The target was a MerR family transcriptional regulator from Actinomycetes, possibly just one domain of the protein. Its site was a largely hydrophobic surface, rich in leucine, formed by helices and a short connecting loop.

The target's sequence: MEHLLPGAVYAIIPTRPRRMDLDAFADAAGIHPELARRLVRLGLLDPERDPSGRLWFAPAQVAAYARLERLRTGLCLNYAALGLVVELLDRIAELERDLRTRHQTGGRTWTPTA

The starting design, a helical minibinder of 82 residues: NNSPASRAAGEAESRRLIAEAKRVLREAEEERVQGPKLRMYLDLIRQLAENLEKTEDPDIAALTRLVLRAALEEYRRRRAAQ

Modelled complex:
């Protein structure tokens, strides 16, 4: 057997998510670390915090940031307004689930894209 | 959802929402609405209505309409609670 290559690493198959520190997240997201910290303070990113206070980001949060940035630029919002918009969208989703759950008997599950 | 009928319905909804937003903004100015949270919602409503007028991307427009409807509803709810 020739050299065992870690080819699975390049297949983009998530076997165990690797968490990122702030700097690694900022690099992956293409933003300055200070912006990443502001997004955390605004509640727009939700990393884990270890006992020393250090922030740890899951790989999926890079995609979550990309969706936030598309929302911000597409709606032409400042970051304070973006936070308010995210709260509104979360509330809409919660209310729609609540209404459908209360009135559904054998009905279809709601999905945003059918 | 990109059908001509769907786009026409979306554009009509945009016109309705923009008109409602402009009415809400005028009434708030005339009534001298106060309160930091209410002012944040008014500023958000203004931004969304302006952006809805400008956007040509139907996916962005649909999202803008969803958010603008929610912002208008939340603003009215907070006003009524005062």
């Amino acid at each position: 057997m020739e050299h065992l290559l870690p080819g699975a690493v390049y297949a983009i198959i998530p076997t165990r998510p690797r968490r990122m520190d702030l700097d690694a997240f900022a690099d992956a997201a293409g933003i300055h670390p200070e912006l990443a910290r502001r997004l955390v303070r605004l509640g727009l990113l939700d990393p884990e915090r270890d006992p020393s206070g250090r922030l740890w980001f899951a790989p999926a949060q890079v995609a979550a940031y990309a969706r936030l940035e598309r929302l911000r630029t597409g709606l032409c919002l400042n970051y304070a307004a973006l936070g308010l918009v995210v709260e509104l969208l979360d509330r809409i989703a919660e209310l729609e689930r609540d209404l459908r759950t209360r009135h559904q008997t054998g009905g279809r599950t709601w999905t945003p894209t059918a | 959802n990109n059908s001509p009928a769907s786009r026409a319905a979306g554009e009509a909804e945009s016109r309705r929402l923009i008109a409602e937003a402009k009415r809400v903004l005028r009434e708030a100015e005339e009534e001298r609405v106060q309160g930091p949270k209410l002012r944040m919602y008014l500023d958000l409503i203004r931004q969304l209505a302006e952006n809805l007028e400008k956007t040509e991307d139907p996916d962005i427009a649909a999202l803008t309409r969803l958010v603008l409807r929610a912002a208008l509803e939340e603003y009215r709810r907070r006003r009524a609670a005062q």

All the structures and binding effects that follow were computed, and none was measured.

On the target, L71, G74, L75, A81, L84, V85, L88, L89 and I92 lay in helices, and C76, L77 and N78 in the loop. The binder's second helix laid M40, Y41, L44, Q47, L48 and N51 along this surface, while its third contributed I60, L66, V67, A70 and E74. Each variant was made from the best design so far, which I'll call the template, and compared with it. Substitutions always refer to the binder.

In the L48K+E74M variant, predicted binding was far weaker than in the starting design. L48 had rested against the target's L75 and L77, and E74 against its L88. The variant had no reliable docking position, so its contacts couldn't be read. Burying a charged lysine among leucines was plausibly costly, though the methionine may also have mattered.

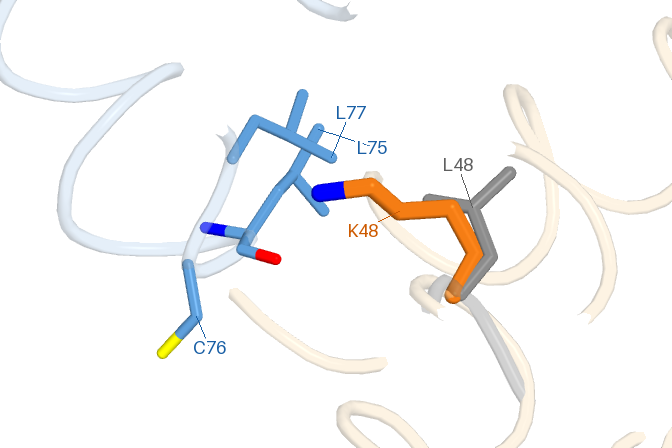
L48K overlaid on the earlier pose near target L75, C76 and L77, with the old side chain gray, the new one orange and target residues blue. In every panel, a dashed line is a polar contact in that particular model; the text goes by what most predictions agree on, which may be fewer bonds.

When Y41W+L44A was introduced, predicted binding improved. Tryptophan kept the tyrosine's contacts with target L84 and L88, offering them a broader ring. At 44, leucine had reached target A81, L84 and V85, whereas alanine touched only A81, and the binder's E74 also stopped packing against L88. Perhaps a larger side chain paired with a smaller one let the helix settle better, but I can't credit either alone. This became the template.

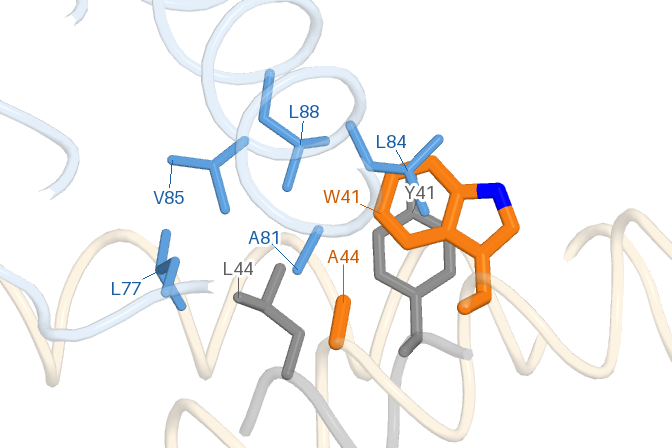
Y41W and L44A beside target A81, L84, V85 and L88.

For M40A+Q47H, the model expected binding to fall sharply, and it could not place the binder with confidence. In the template, M40 covered target L84, while Q47 lay against target L77 and hydrogen-bonded to both the backbone and side chain of N78. Alanine lacks methionine's reach, and a rigid histidine ring may not reproduce the bonds of a flexible amide.

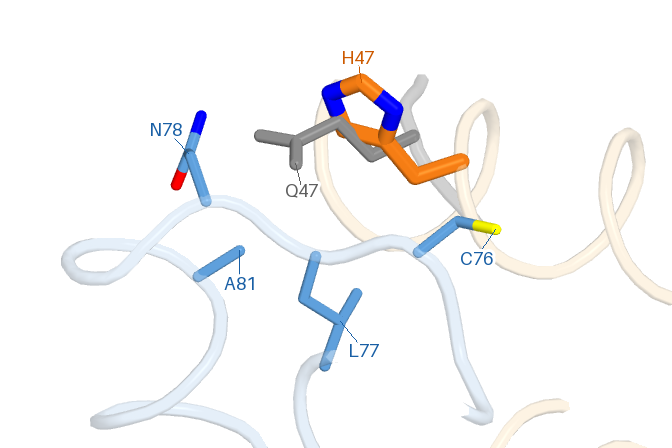
Q47H near target C76, L77, N78 and A81.

For the binder carrying A44E+L48I, the predicted association was strongly disfavored relative to the template. A44 had sat against target A81, and L48 against target L77 and V85, but the variant's placement was uncertain. A carboxylate may have been unwelcome on that nonpolar patch, and isoleucine, branching close to the backbone, fills space differently from leucine.

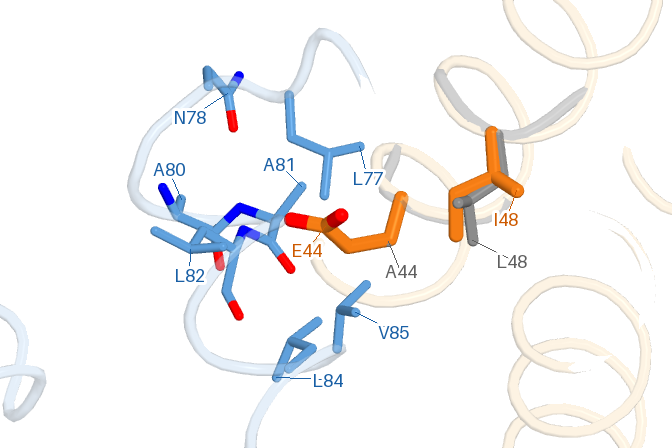
A44E and L48I overlaid on the earlier pose, near target L77, A81, L84 and V85.

The D43L+L48M variant was predicted to bind far more weakly, without a dependable pose. The binder's D43 had hydrogen-bonded to target N78, which a leucine side chain cannot do. Methionine kept position 48 hydrophobic but gave up the branched shape that had fitted against target L77 and V85. Either change could have been responsible.

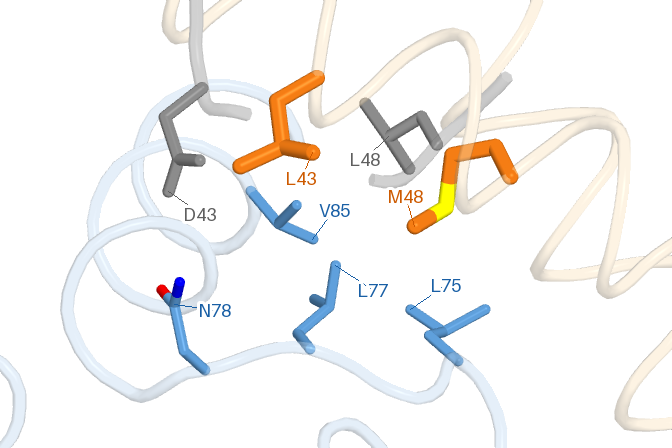
D43L and L48M near target L75, L77, N78 and V85.

With W41Q+D43S introduced, modelled binding was greatly weakened. Glutamine still touched target L84 but lost the tryptophan's contact with L88, and serine made no lasting contact where aspartate had bonded to target N78. The binder's A70 also came off L88, while its M40 picked up target A80. I'd infer that uncovering L88 and releasing N78 together outweighed that gain.

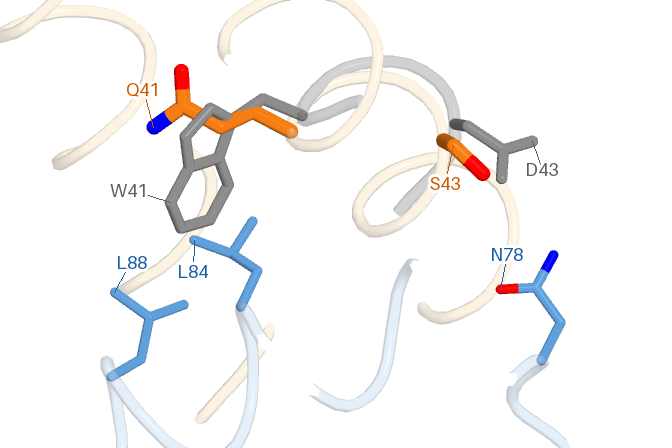
W41Q and D43S beside target N78, L84 and L88.

For E74I, the model expected a steep drop in binding and found no convincing pose. The binder's glutamate had only grazed target L88 and R91, so the contacts don't explain an effect this large. An attraction to the arginine may have helped, or isoleucine may have suited this part of the helix poorly.

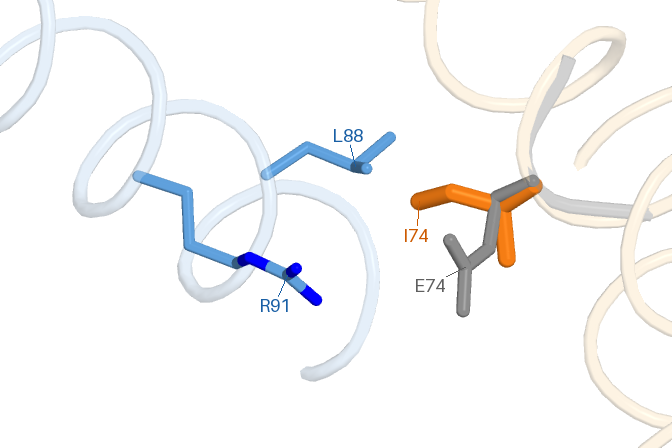
E74I overlaid on the earlier pose near target L88 and R91.

For the binder carrying Q47D, association was computed to be much less favorable, and the docking was unresolved. This substitution tested the glutamine on its own. Aspartate is shorter, is charged and normally cannot donate a hydrogen bond, so it probably could not preserve the bonds to target N78 or the packing against L77.

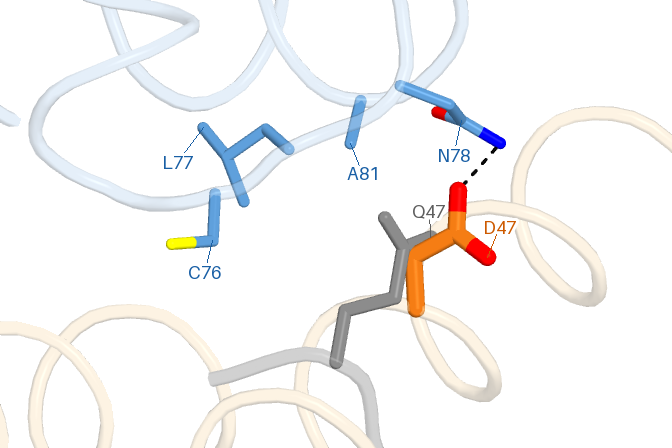
Q47D near target C76, L77, N78 and A81.

In the V67Y+E74Y variant, predicted binding was again far weaker than in the template, with no trustworthy placement. V67 had nestled against target V85 and L89, where a tyrosine ring might well have been too bulky. But the second tyrosine removed the glutamate near target L88 and R91, so crowding at 67 remained only one possible explanation.

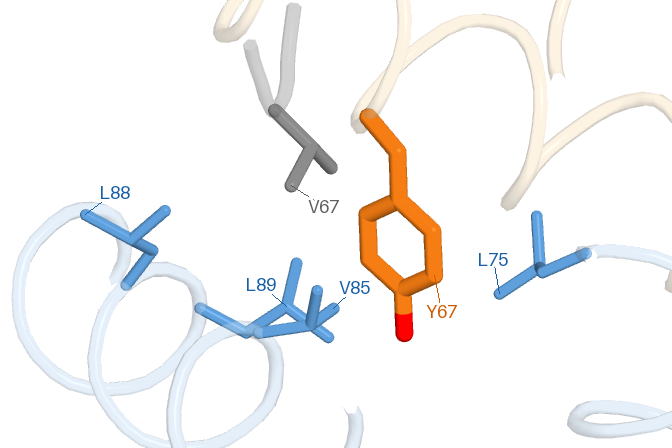
V67Y among target L75, V85, L88 and L89.

When N51S was introduced, predicted binding improved. In the template, asparagine lay against target L75 and C76, whereas serine formed a hydrogen bond to the backbone of L75. The starting design's asparagine had made such a bond too, so the smaller hydroxyl seemed to restore it in the altered interface. This variant became the template, and in it the binder's E74 formed a salt bridge with target R91.

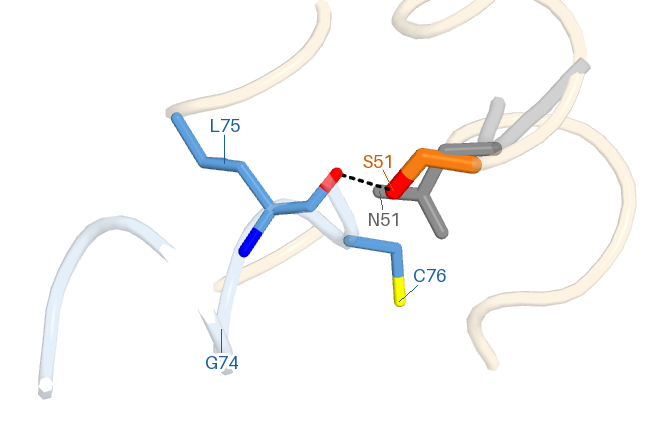
N51S beside target G74, L75 and C76.

For L48F+L63F, the model expected binding to fall a long way, and no pose was credible. L48 had fitted against target L77 and V85, while L63 only brushed target L71, L75 and L89. Two aromatic rings may have overfilled the space between the proteins or disturbed the binder's own helix packing.

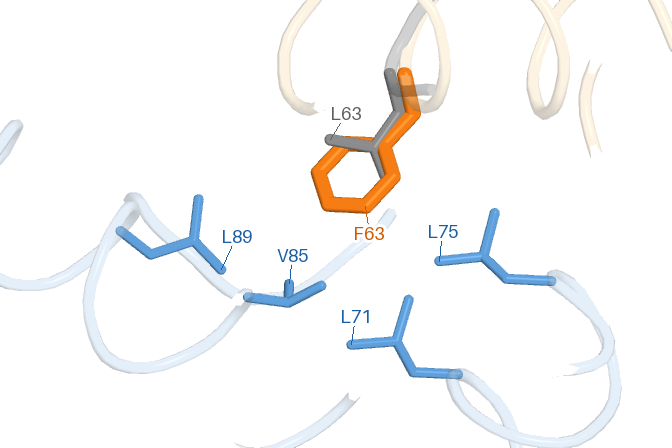
L63F near target L71, L75, V85 and L89.

For the binder carrying L48V+E74L, the predicted association was heavily disfavored, and its position was left uncertain. Valine had less reach toward target L77 and V85, and leucine at 74 could not form the salt bridge with target R91. Charged, aromatic and aliphatic replacements for L48 had now all fared badly, though always alongside another substitution.

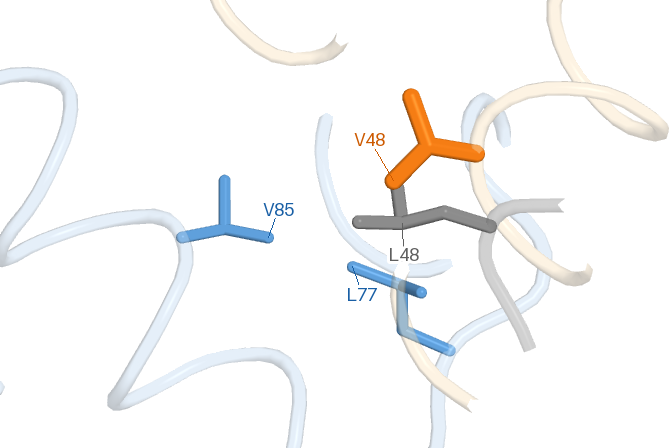
L48V facing target L77 and V85.

The Q47Y variant had far weaker predicted binding than the template and no well-defined pose. Glutamine had been packing against target N78 and bonding to its backbone and side chain. Tyrosine can hydrogen-bond too, but its hydroxyl sits at the end of a long, stiff ring, which suggested that geometry mattered here as well as polarity.

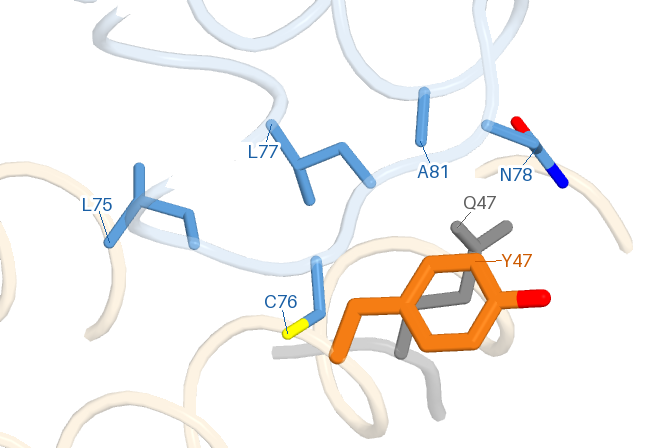
Q47Y near target L75, C76, L77, N78 and A81.

Introducing E31A left predicted binding essentially unchanged. This position was on the binder's first helix, and neither glutamate nor alanine made a persistent contact with the target, which fitted the neutral result. The template kept its glutamate.

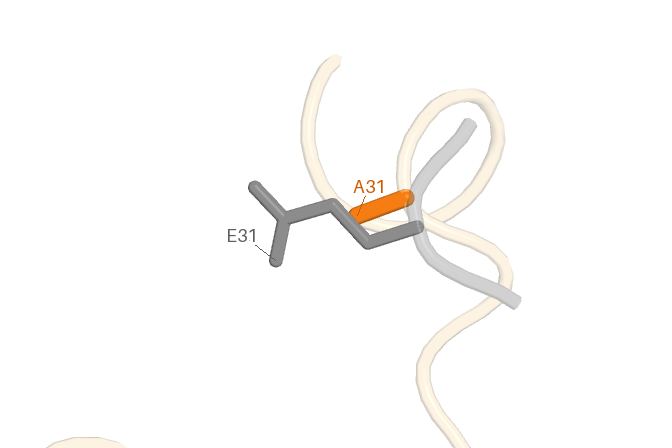
E31A, with no target residue near enough to be drawn.

For L66I+E74W, the model expected binding to fall. Leucine at 66 had packed against target I92, which isoleucine only skimmed. Tryptophan at 74 traded the salt bridge with target R91 for contact with L88, and the binder's I60 gained contact with target G74. The new packing apparently did not repay the losses, although a defined pose survived without the glutamate.

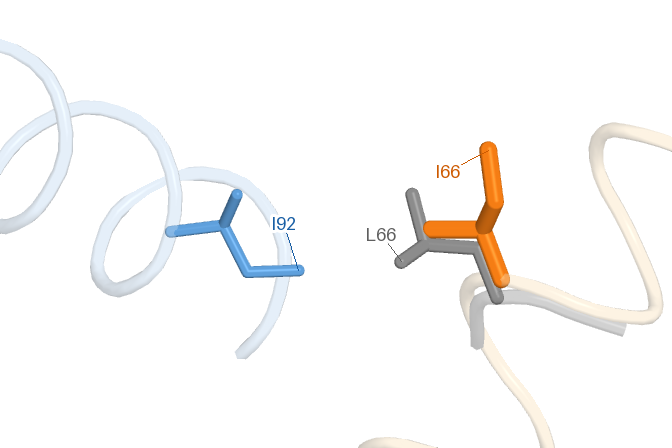
L66I beside target I92.

For the binder carrying A44V+Q47R, the computed association was disfavored relative to the template. Valine added target L84 to the A81 contact that alanine had made. Arginine lay against target L77 and N78 but made neither of glutamine's hydrogen bonds. Elsewhere, the binder's T64 gained target L75 and its L48 lost target V85. Once again, added packing seemed a poor exchange for specific polar bonds.

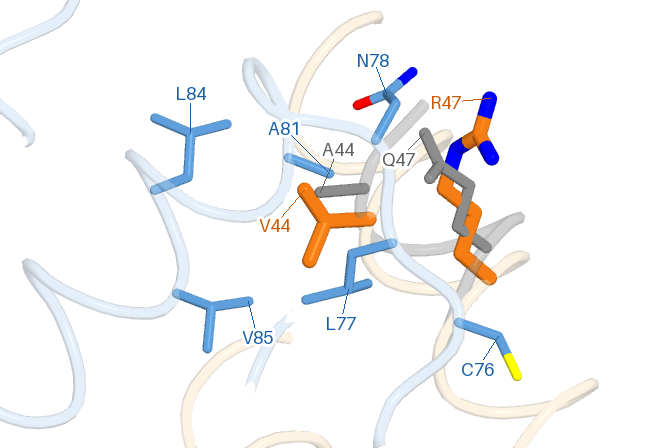
A44V and Q47R near target L77, N78, A81, L84 and V85.

In the Q47S+S51E variant, predicted binding was far weaker, and the binder could not be placed reliably. Both original residues had hydrogen-bonded to the target, Q47 to N78 and S51 to the backbone of L75. Serine was probably too short to stand in for glutamine, while glutamate brought extra length and a charge where a small hydroxyl had fitted.

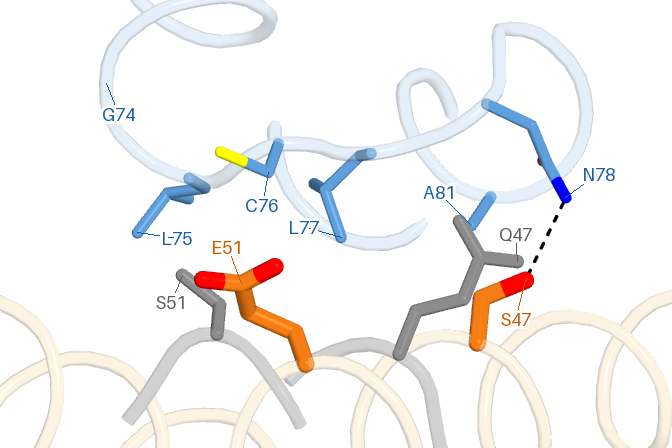
Q47S and S51E along target L75, C76, L77 and N78.

When K37I+T64N was introduced, predicted binding improved. Neither lysine nor isoleucine at 37 held a contact with the target. At 64, threonine had scarcely reached target L75, whereas asparagine packed against it. That made position 64 the more visible explanation, but an indirect effect from 37 could not be excluded. Both substitutions were carried forward.

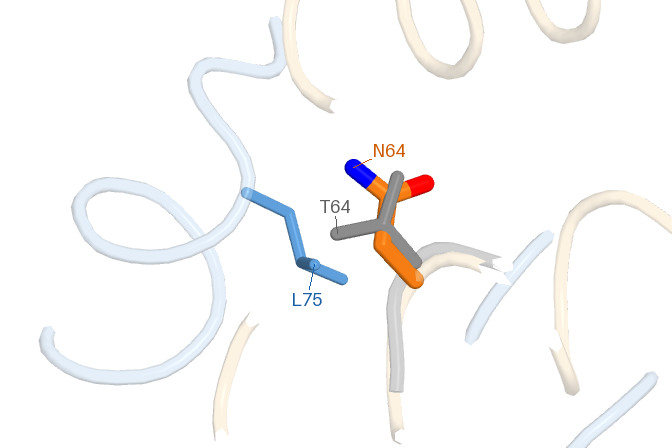
T64N beside target L75.

That brought us to the best design overall, which carried K37I, Y41W, L44A, N51S and T64N. It was predicted to bind far better than the starting design, with a confidently modelled interface.

Its sequence: NNSPASRAAGEAESRRLIAEAKRVLREAEEERVQGPILRMWLDAIRQLAESLEKTEDPDIAALNRLVLRAALEEYRRRRAAQ

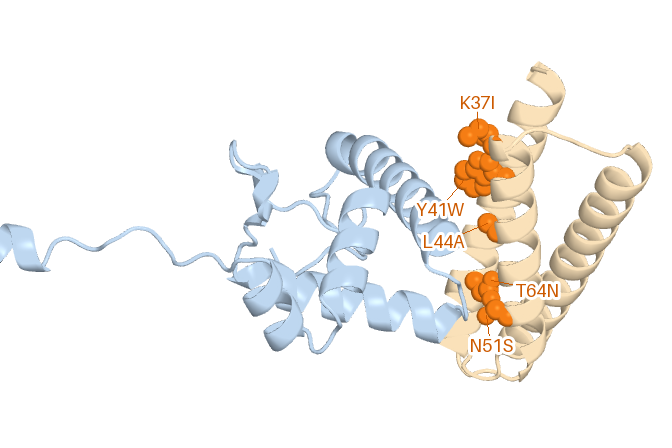
The whole final complex, with the target pale blue, the binder pale orange and side chains that differ from the start as orange spheres.

So what did this target want from a binder? The predictions favored well-fitted hydrophobic side chains along its helices. The binder's M40 and W41 covered target L84, with W41 and A70 meeting L88, and a small A44 faced A81. The binder's L48 lay against target L77 and V85, its V67 against V85 and L89, and its L66 against I92. Most of these positions were changed only in pairs, and A70 not at all, so their individual importance remained an inference.

In and around the target's loop, the predictions favored neutral polar side chains of the right length: glutamine at 47 bonding to N78, serine at 51 bonding to the backbone of L75 and, less certainly, asparagine at 64 resting against L75. They also favored keeping the binder's D43 and E74, although neither was among the final design's steady contacts.

The clearest things to avoid were replacing Q47 and putting isoleucine at 74, since single substitutions there sharply lowered predicted binding. The paired variants also argued against replacing L48, putting charge on the hydrophobic patch, or crowding positions 63 and 67 with aromatic rings. In these predictions, fit and hydrogen-bond geometry appeared to count for more than added hydrophobic bulk.